Side-chain changes in a nanobody against an AtuA-like ferredoxin-fold domain-containing protein

Target sequence: MSDVLLCDYAHARAGDKGNILSVAVFAYDPEHYAWLARELTVERVAGCLAHRRIGTVRRFELPNLSGLNFVVENALEGGVNASPGIDRHGKSLSYALLDLRLPAPS

Starting nanobody, numbered sequentially along the chain: QVQLQESGGGLVQAGGSLRLSCAASGSTSRVYLMGWYRQAPGKEREQVAGILIFGLTFYADSVKGRFTISRDNDTVYLQMNSLKPEDTAVYYCAADQGTAYGGGEPVSYWGQGTQVTVSS

Predicted structure:
Amino acid sequence: MSDVLLCDYAHARAGDKGNILSVAVFAYDPEHYAWLARELTVERVAGCLAHRRIGTVRRFELPNLSGLNFVVENALEGGVNASPGIDRHGKSLSYALLDLRLPAPS
Amino acid sequence: QVQLQESGGGLVQAGGSLRLSCAASGSTSRVYLMGWYRQAPGKEREQVAGILIFGLTFYADSVKGRFTISRDNDTVYLQMNSLKPEDTAVYYCAADQGTAYGGGEPVSYWGQGTQVTVSS
């Protein structure tokens, strides 16, 4: 029922290589990692980015860092995977993820 | 299909160092995460360290400050310094293609392991 902003529970780091963007999201509190992994699914992230004409999104679990890493393929190519709202270094993507509202941790 | 080949294990005295290597071959274009796990006899396998293709590294608390993971293309290295008898284990290289939107199960590949023995 109640939603929270991801940015209140996690921080993010973005990077790129070629036409691939990477965004890592880390829970501030390790006890929230299970919640983060349960709620910030690859489906939710792909849905968040659907309007931006990106390619495949892949998720990696990094439990030792209380974090998740998302790799967005074909994010910087023209045509089907580039969008005006995503810059070449992925900063806009990290901000888009941190603005997500998710069900509150228990 | 990804094949992983570990090397560099052996016997070393406490306080010593070893460097493990793992070369990945085959269909490696989506191997974004590589790392090391270890398993001592009678214990569960535990993650030791990992490295993403973009350079983000992470370590288990028990090895932080003593072990360093690095990556050169499809080869990862684990520099193990200040070794302790409790580091004795079989070390496995692992490679991960991650969970894709709308895709099936995550795909992980494992090497056959290399023995590290630290004598007191």

All structures described here, and every gain, loss or lack of effect, are computational estimates rather than measurements.

Trial 1. Y32Q + L56F lowered the predicted affinity. The binder's Y32, in CDR1, had lain against target I20, R58, F60, V71 and E73 and hydrogen-bonded to E73. Glutamine kept only F60 and V71, and binder F54 also lost target I20. In CDR2, F56 settled against target R13 and F26, which leucine had only grazed. Losing the broad tyrosine ring seems the likelier cause, though the changes were not separated.

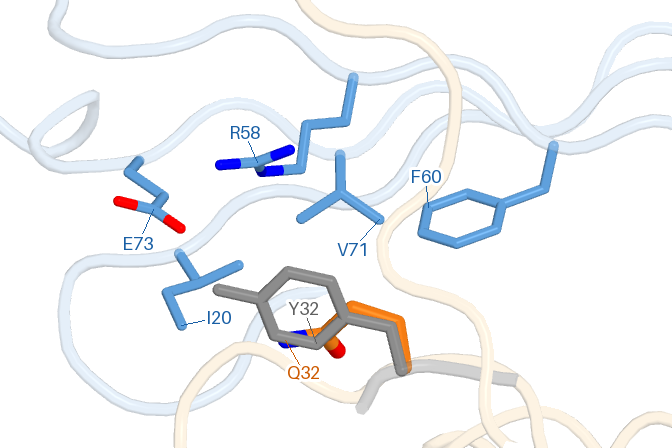
Y32Q beside target I20, R58, F60, V71 and E73, with the old side chain gray, the new one orange and target residues blue. Throughout, dashed lines are the polar contacts of just the one model drawn; some don't hold up in repeat predictions, and the text doesn't count them.

Trial 2. With Y32N + L56K, the modelled interface deteriorated sharply. The binder could not be placed reliably, so there were no new contacts to interpret. Asparagine is much shorter than tyrosine, and lysine would bring a positive charge near target R13 and the hydrophobic F26, L62 and L65. Either could have contributed.

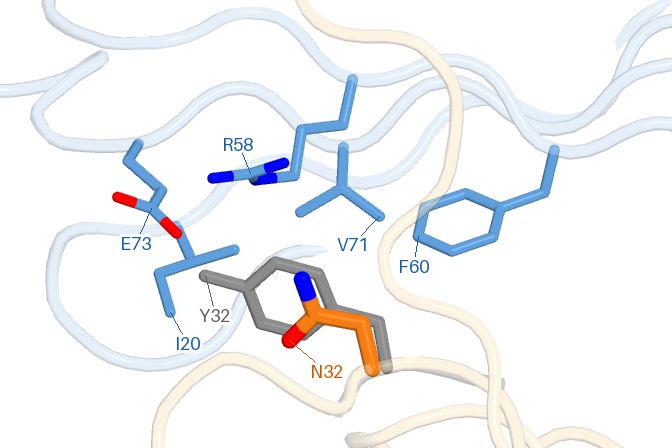
Y32N with target I20, R58, F60, V71 and E73.

Trial 3. L56F + Y101V left the predicted affinity about the same, and the starting design was retained. Binder F56 now rested on target R13 and A24. In CDR3, valine preserved the contact of Y101 with the helical target residues V42 and E43, but lost A46 and the backbone hydrogen bond to V57. Unless these changes offset each other, both were tolerated, which points toward Y32Q as the problem in trial 1.

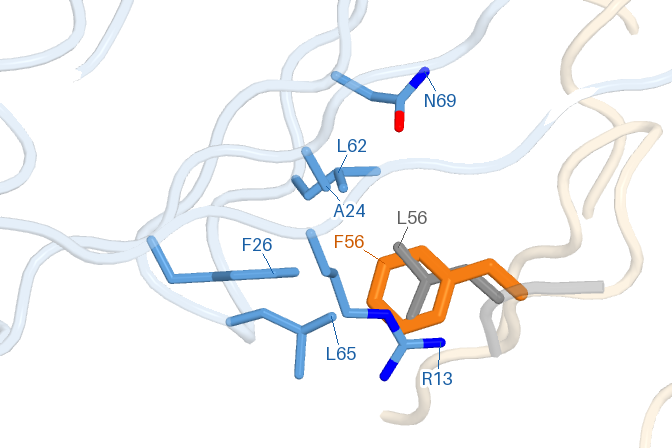
L56F with target R13, A24, F26, L62, L65 and N69.

Trial 4. The calculation was essentially indifferent to R30H + F58K, and neither change was kept. The binder's R30, in CDR1, had formed a salt bridge with target E73 while lying close to the like-charged target R58. Histidine instead leaned on R58 and hydrogen-bonded to E73. In CDR2, lysine gave up the packing of binder F58 against target L62 and L65, only brushing E61, L62 and N64. Relief of repulsion may have balanced the lost hydrophobic contact.

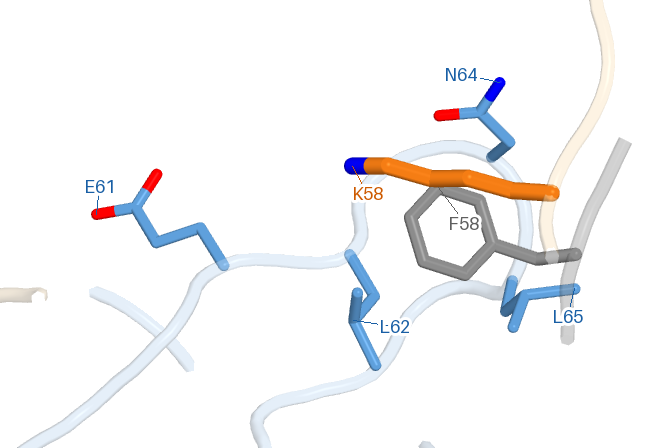
F58K with target E61, L62, N64 and L65.

Trial 5. L33I was disfavored by the calculation. Leucine at this CDR1 position had rested against target F60, and with isoleucine no dependable binding arrangement emerged. The two are equally large and similarly hydrophobic, so branching next to the backbone may have been the difficulty, although there were no contacts to confirm it.

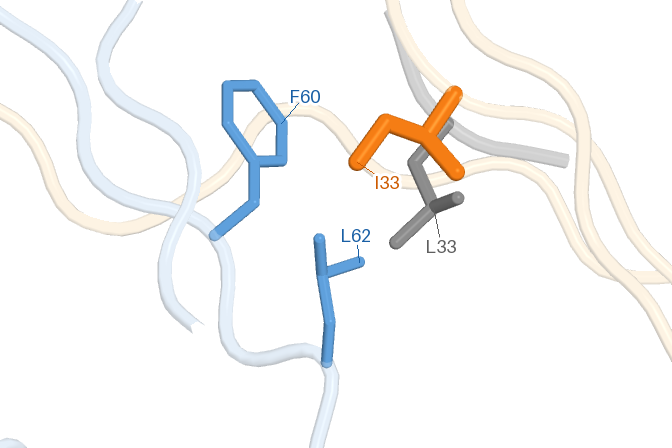
L33I with target F60 and L62.

Trial 6. For Y32N + Q97E, the predicted affinity was lower. Like glutamine earlier, binder N32 reached only target F60 and V71, giving up I20, R58 and the hydrogen bond to E73. Binder R30 lost its salt bridge to E73 as well. In CDR3, E97 kept the backbone hydrogen bond that Q97 had made to target R58, so the visible losses were all in CDR1.

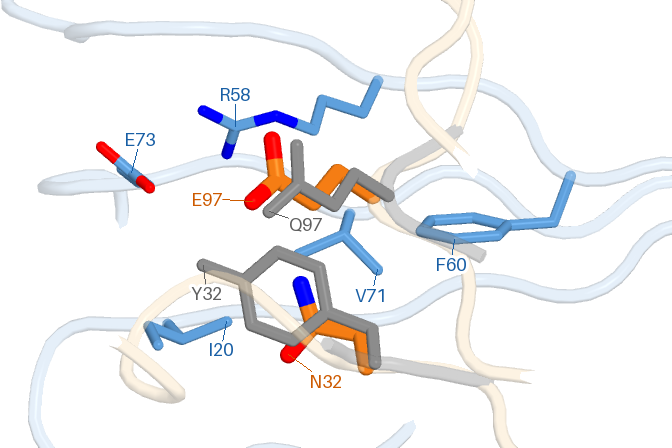
Y32N + Q97E with target I20, R58, F60, V71 and E73.

Trial 7. Q97N + G102R improved the modelled interface, and this became the best design so far. Binder N97 retained the backbone hydrogen bond to target R58. Farther along CDR3, G102 had only skimmed target E43, and arginine found no stable partner. The contacts do not explain the gain. Replacing glycine may have restrained the loop, or the positive charge may have suited nearby E43, but neither change was tested alone.

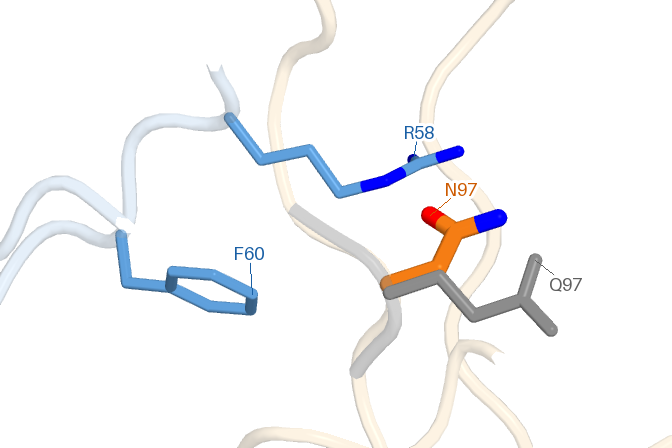
Q97N with target R58 and F60.

Trial 8. A100T lowered the predicted affinity. Alanine at this CDR3 position had sat against target R58, and threonine kept that contact while adding the neighboring strand residue T56. The added contact evidently did not help in this loop, and the contacts offer no clear reason why.

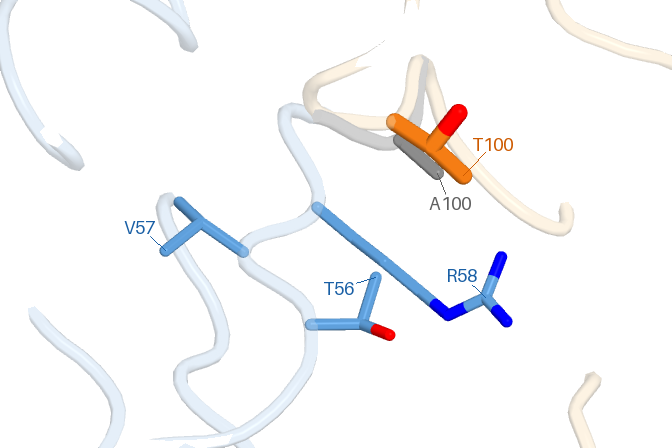
A100T with target T56, V57 and R58.

Trial 9. The calculation disfavored R30K + F54Y. Binder K30 formed a salt bridge with target E73, which R30 no longer made in the best design so far, but it remained near the positive target R58. In CDR2, F54 had covered target D16, K17, I20 and S22. Tyrosine gained a hydrogen bond to N69 but lost D16 and I20. The new polar interactions may not have repaid the lost packing.

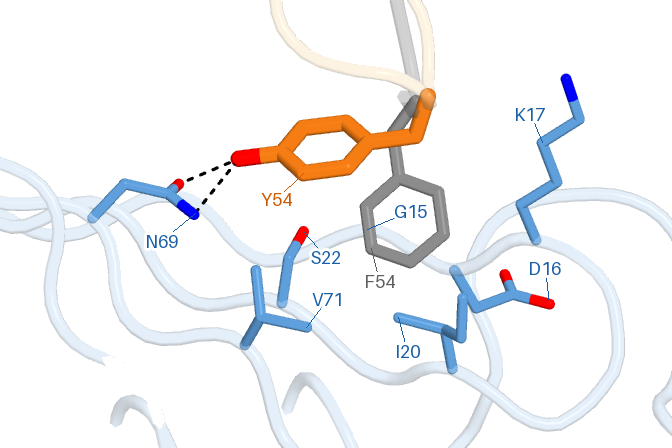
F54Y with target G15, D16, K17, I20, S22, N69 and V71.

Trial 10. With R30G, the predicted affinity was higher, and the change was carried forward. The binder's arginine had been holding a positive charge near target R58 without a compensating salt bridge. Glycine made only glancing contact with target R58, F60 and E73. The benefit probably came from removing that repulsion, perhaps helped by greater backbone freedom in CDR1.

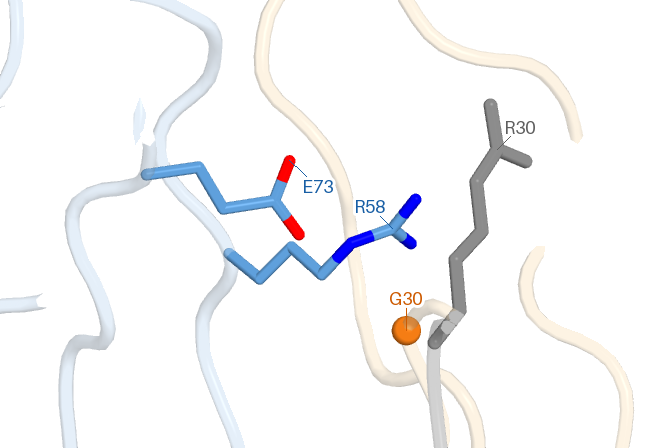
R30G with target R58 and E73.

Trial 11. G30E + A100T made the modelled interface deteriorate markedly. Binder E30 lay against target R58 and formed a salt bridge with it, but also came close to the like-charged E73. T100 again touched target T56 and R58. Threonine had already been unfavorable alone, so glutamate cannot take all the blame. Still, with opposite charges side by side on the target, either charge at binder position 30 risks repelling one of them.

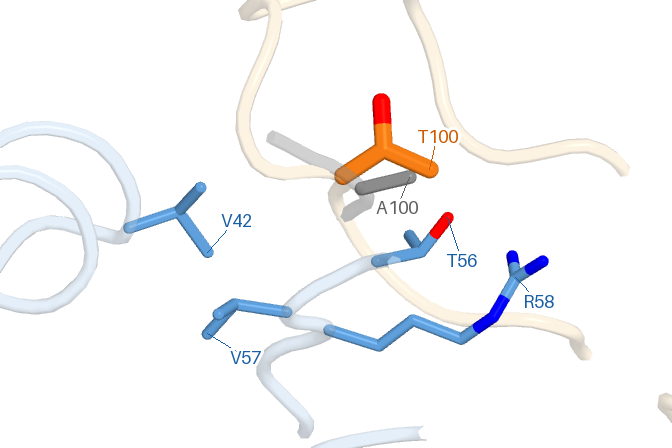
A100T with target V42, T56, V57 and R58.

Trial 12. L33I + T57P was strongly disfavored. This time binder I33 was modelled against target F60, as leucine had been. In CDR2, proline lost the faint contact of binder T57 with target L65, and binder Y101 came away from target V42. Proline restricts the backbone and removes an amide hydrogen, so it may have shifted the binding geometry, compounding a change that was already unfavorable alone.

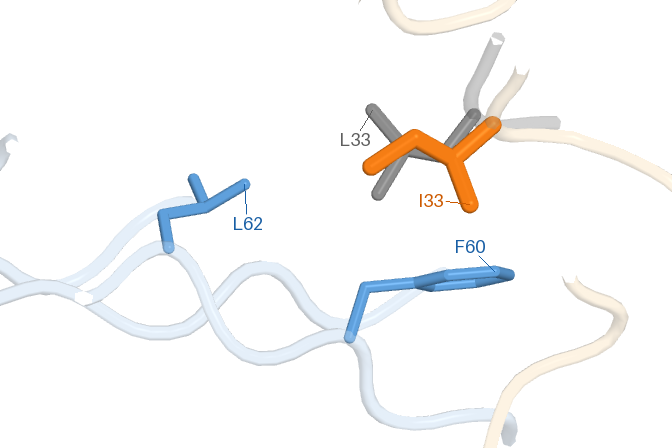
L33I with target F60 and L62.

Trial 13. After G30D + F54I, the predicted affinity was much lower. Binder D30 sat near the negative target E73 without bridging to R58. Binder F54 had spread across target G15, D16, K17, I20 and S22, whereas isoleucine reached only S22, and binder L52 also lost target L62. Repulsion and the loss of a flat ring could both have mattered, and their shares cannot be separated.

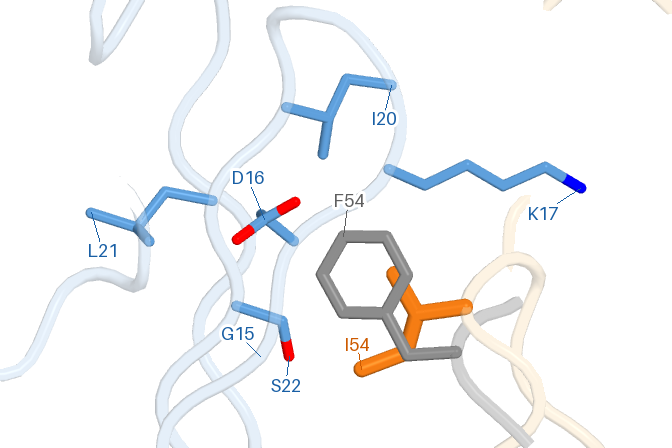
F54I with target G15, D16, K17, I20, L21 and S22.

Trial 14. The modelled interface deteriorated with F58L + A100T. Leucine held on to target L62 and L65 but lost N64, which binder F58 reached in the best design so far. T100 once more lay against target T56 and R58. Since A100T had been disfavored alone, this trial says little about leucine itself.

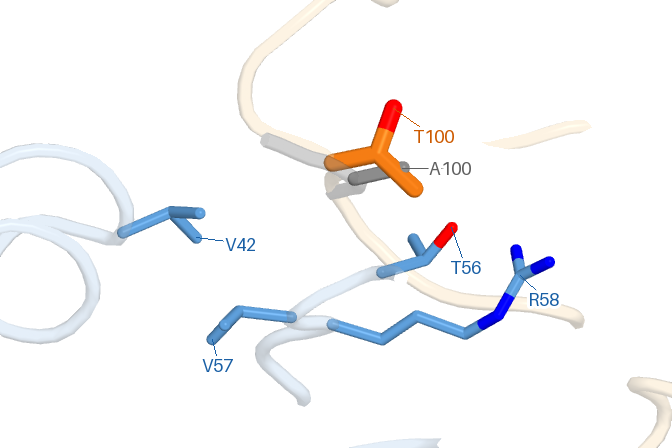
A100T with target V42, T56, V57 and R58.

Trial 15. Y101M gave a lower predicted affinity. The binder's methionine kept target A46 and the backbone hydrogen bond to V57, but lost V42 and E43. Valine had done the reverse in trial 3, without a net penalty. This suggests that covering V42 and E43 mattered more, although the valine was accompanied by another change and tested in an earlier design.

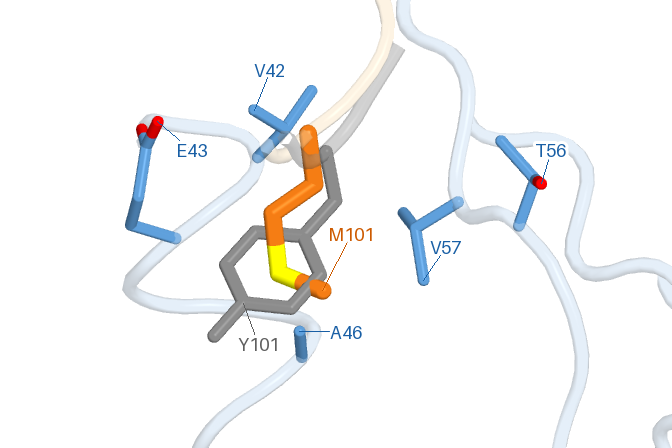
Y101M with target V42, E43, A46, T56 and V57.

Trial 16. N97Q + A100T was favored by the calculation, and both changes were kept. The restored binder Q97 maintained the backbone hydrogen bond to target R58. T100 now touched target T56 but not R58, and binder D96 gained contact with target F60. Every earlier design with T100 had carried N97 and kept threonine against R58, so glutamine may have let CDR3 settle differently. Neither change can be credited alone.

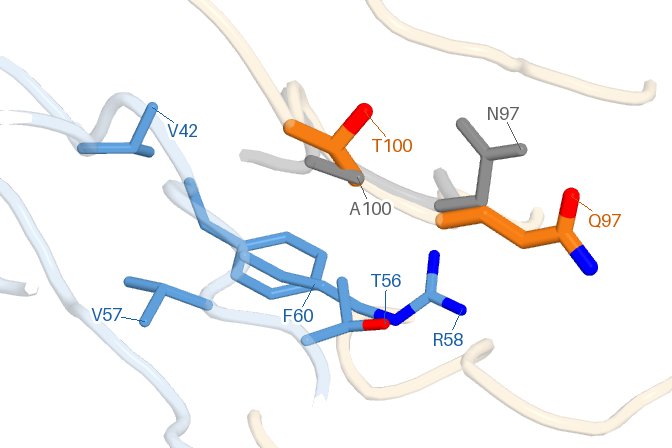
A100T + N97Q with target V42, T56, V57, R58 and F60.

The design from trial 16 was the best overall, differing from the start by R30G + A100T + G102R. The calculation favored it by a wide margin over the starting nanobody, with moderate confidence in its modelled interface. In this model, binder R102 lay against target T41 and made a backbone hydrogen bond to E43, while Y101 was no longer among the clear contacts. The framework residue Q47 hydrogen-bonded to target N64.

Final sequence: QVQLQESGGGLVQAGGSLRLSCAASGSTSGVYLMGWYRQAPGKEREQVAGILIFGLTFYADSVKGRFTISRDNDTVYLQMNSLKPEDTAVYYCAADQGTTYRGGEPVSYWGQGTQVTVSS

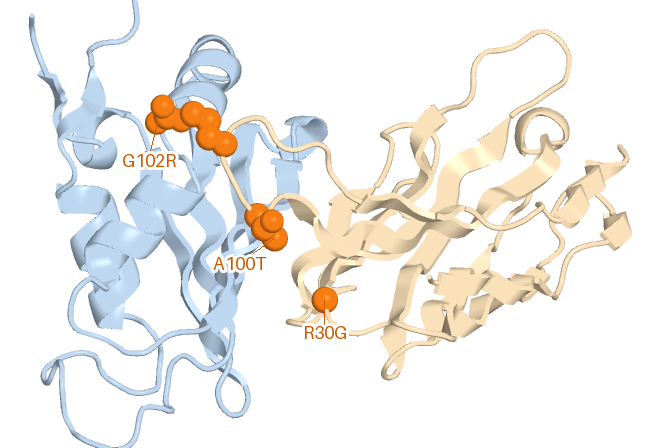
The final complex, with the target pale blue, the binder pale orange and side chains that differ from the start shown as orange spheres.

Against this target, the predictions favor broad aromatic cover of the strands: tyrosine at binder position 32, spanning target I20, R58, F60, V71 and E73, and phenylalanine at 54, over D16, K17, I20 and S22. Replacements at either position always fared worse, though always alongside another change. Leucine is preferred at binder position 33, against target F60. The binder's L52, L56 and F58 supply hydrophobic contact around target F26, L62 and L65, with apparently some latitude at 56 and 58.

In CDR3, the favored designs keep backbone hydrogen bonds from binder positions 97 and 99 to target R58 and R59. Threonine at 100 was favored only together with glutamine at 97. Position 101 seems to suit a side chain that can reach target V42 and E43, and arginine at 102 accompanied every improvement.

At binder position 30, the predictions favor glycine, and argue against placing a charge beside the target's R58 and E73. They also discourage isoleucine at 33, methionine at 101 and, less certainly, proline at 57, as well as trading aromatic packing for an extra polar interaction.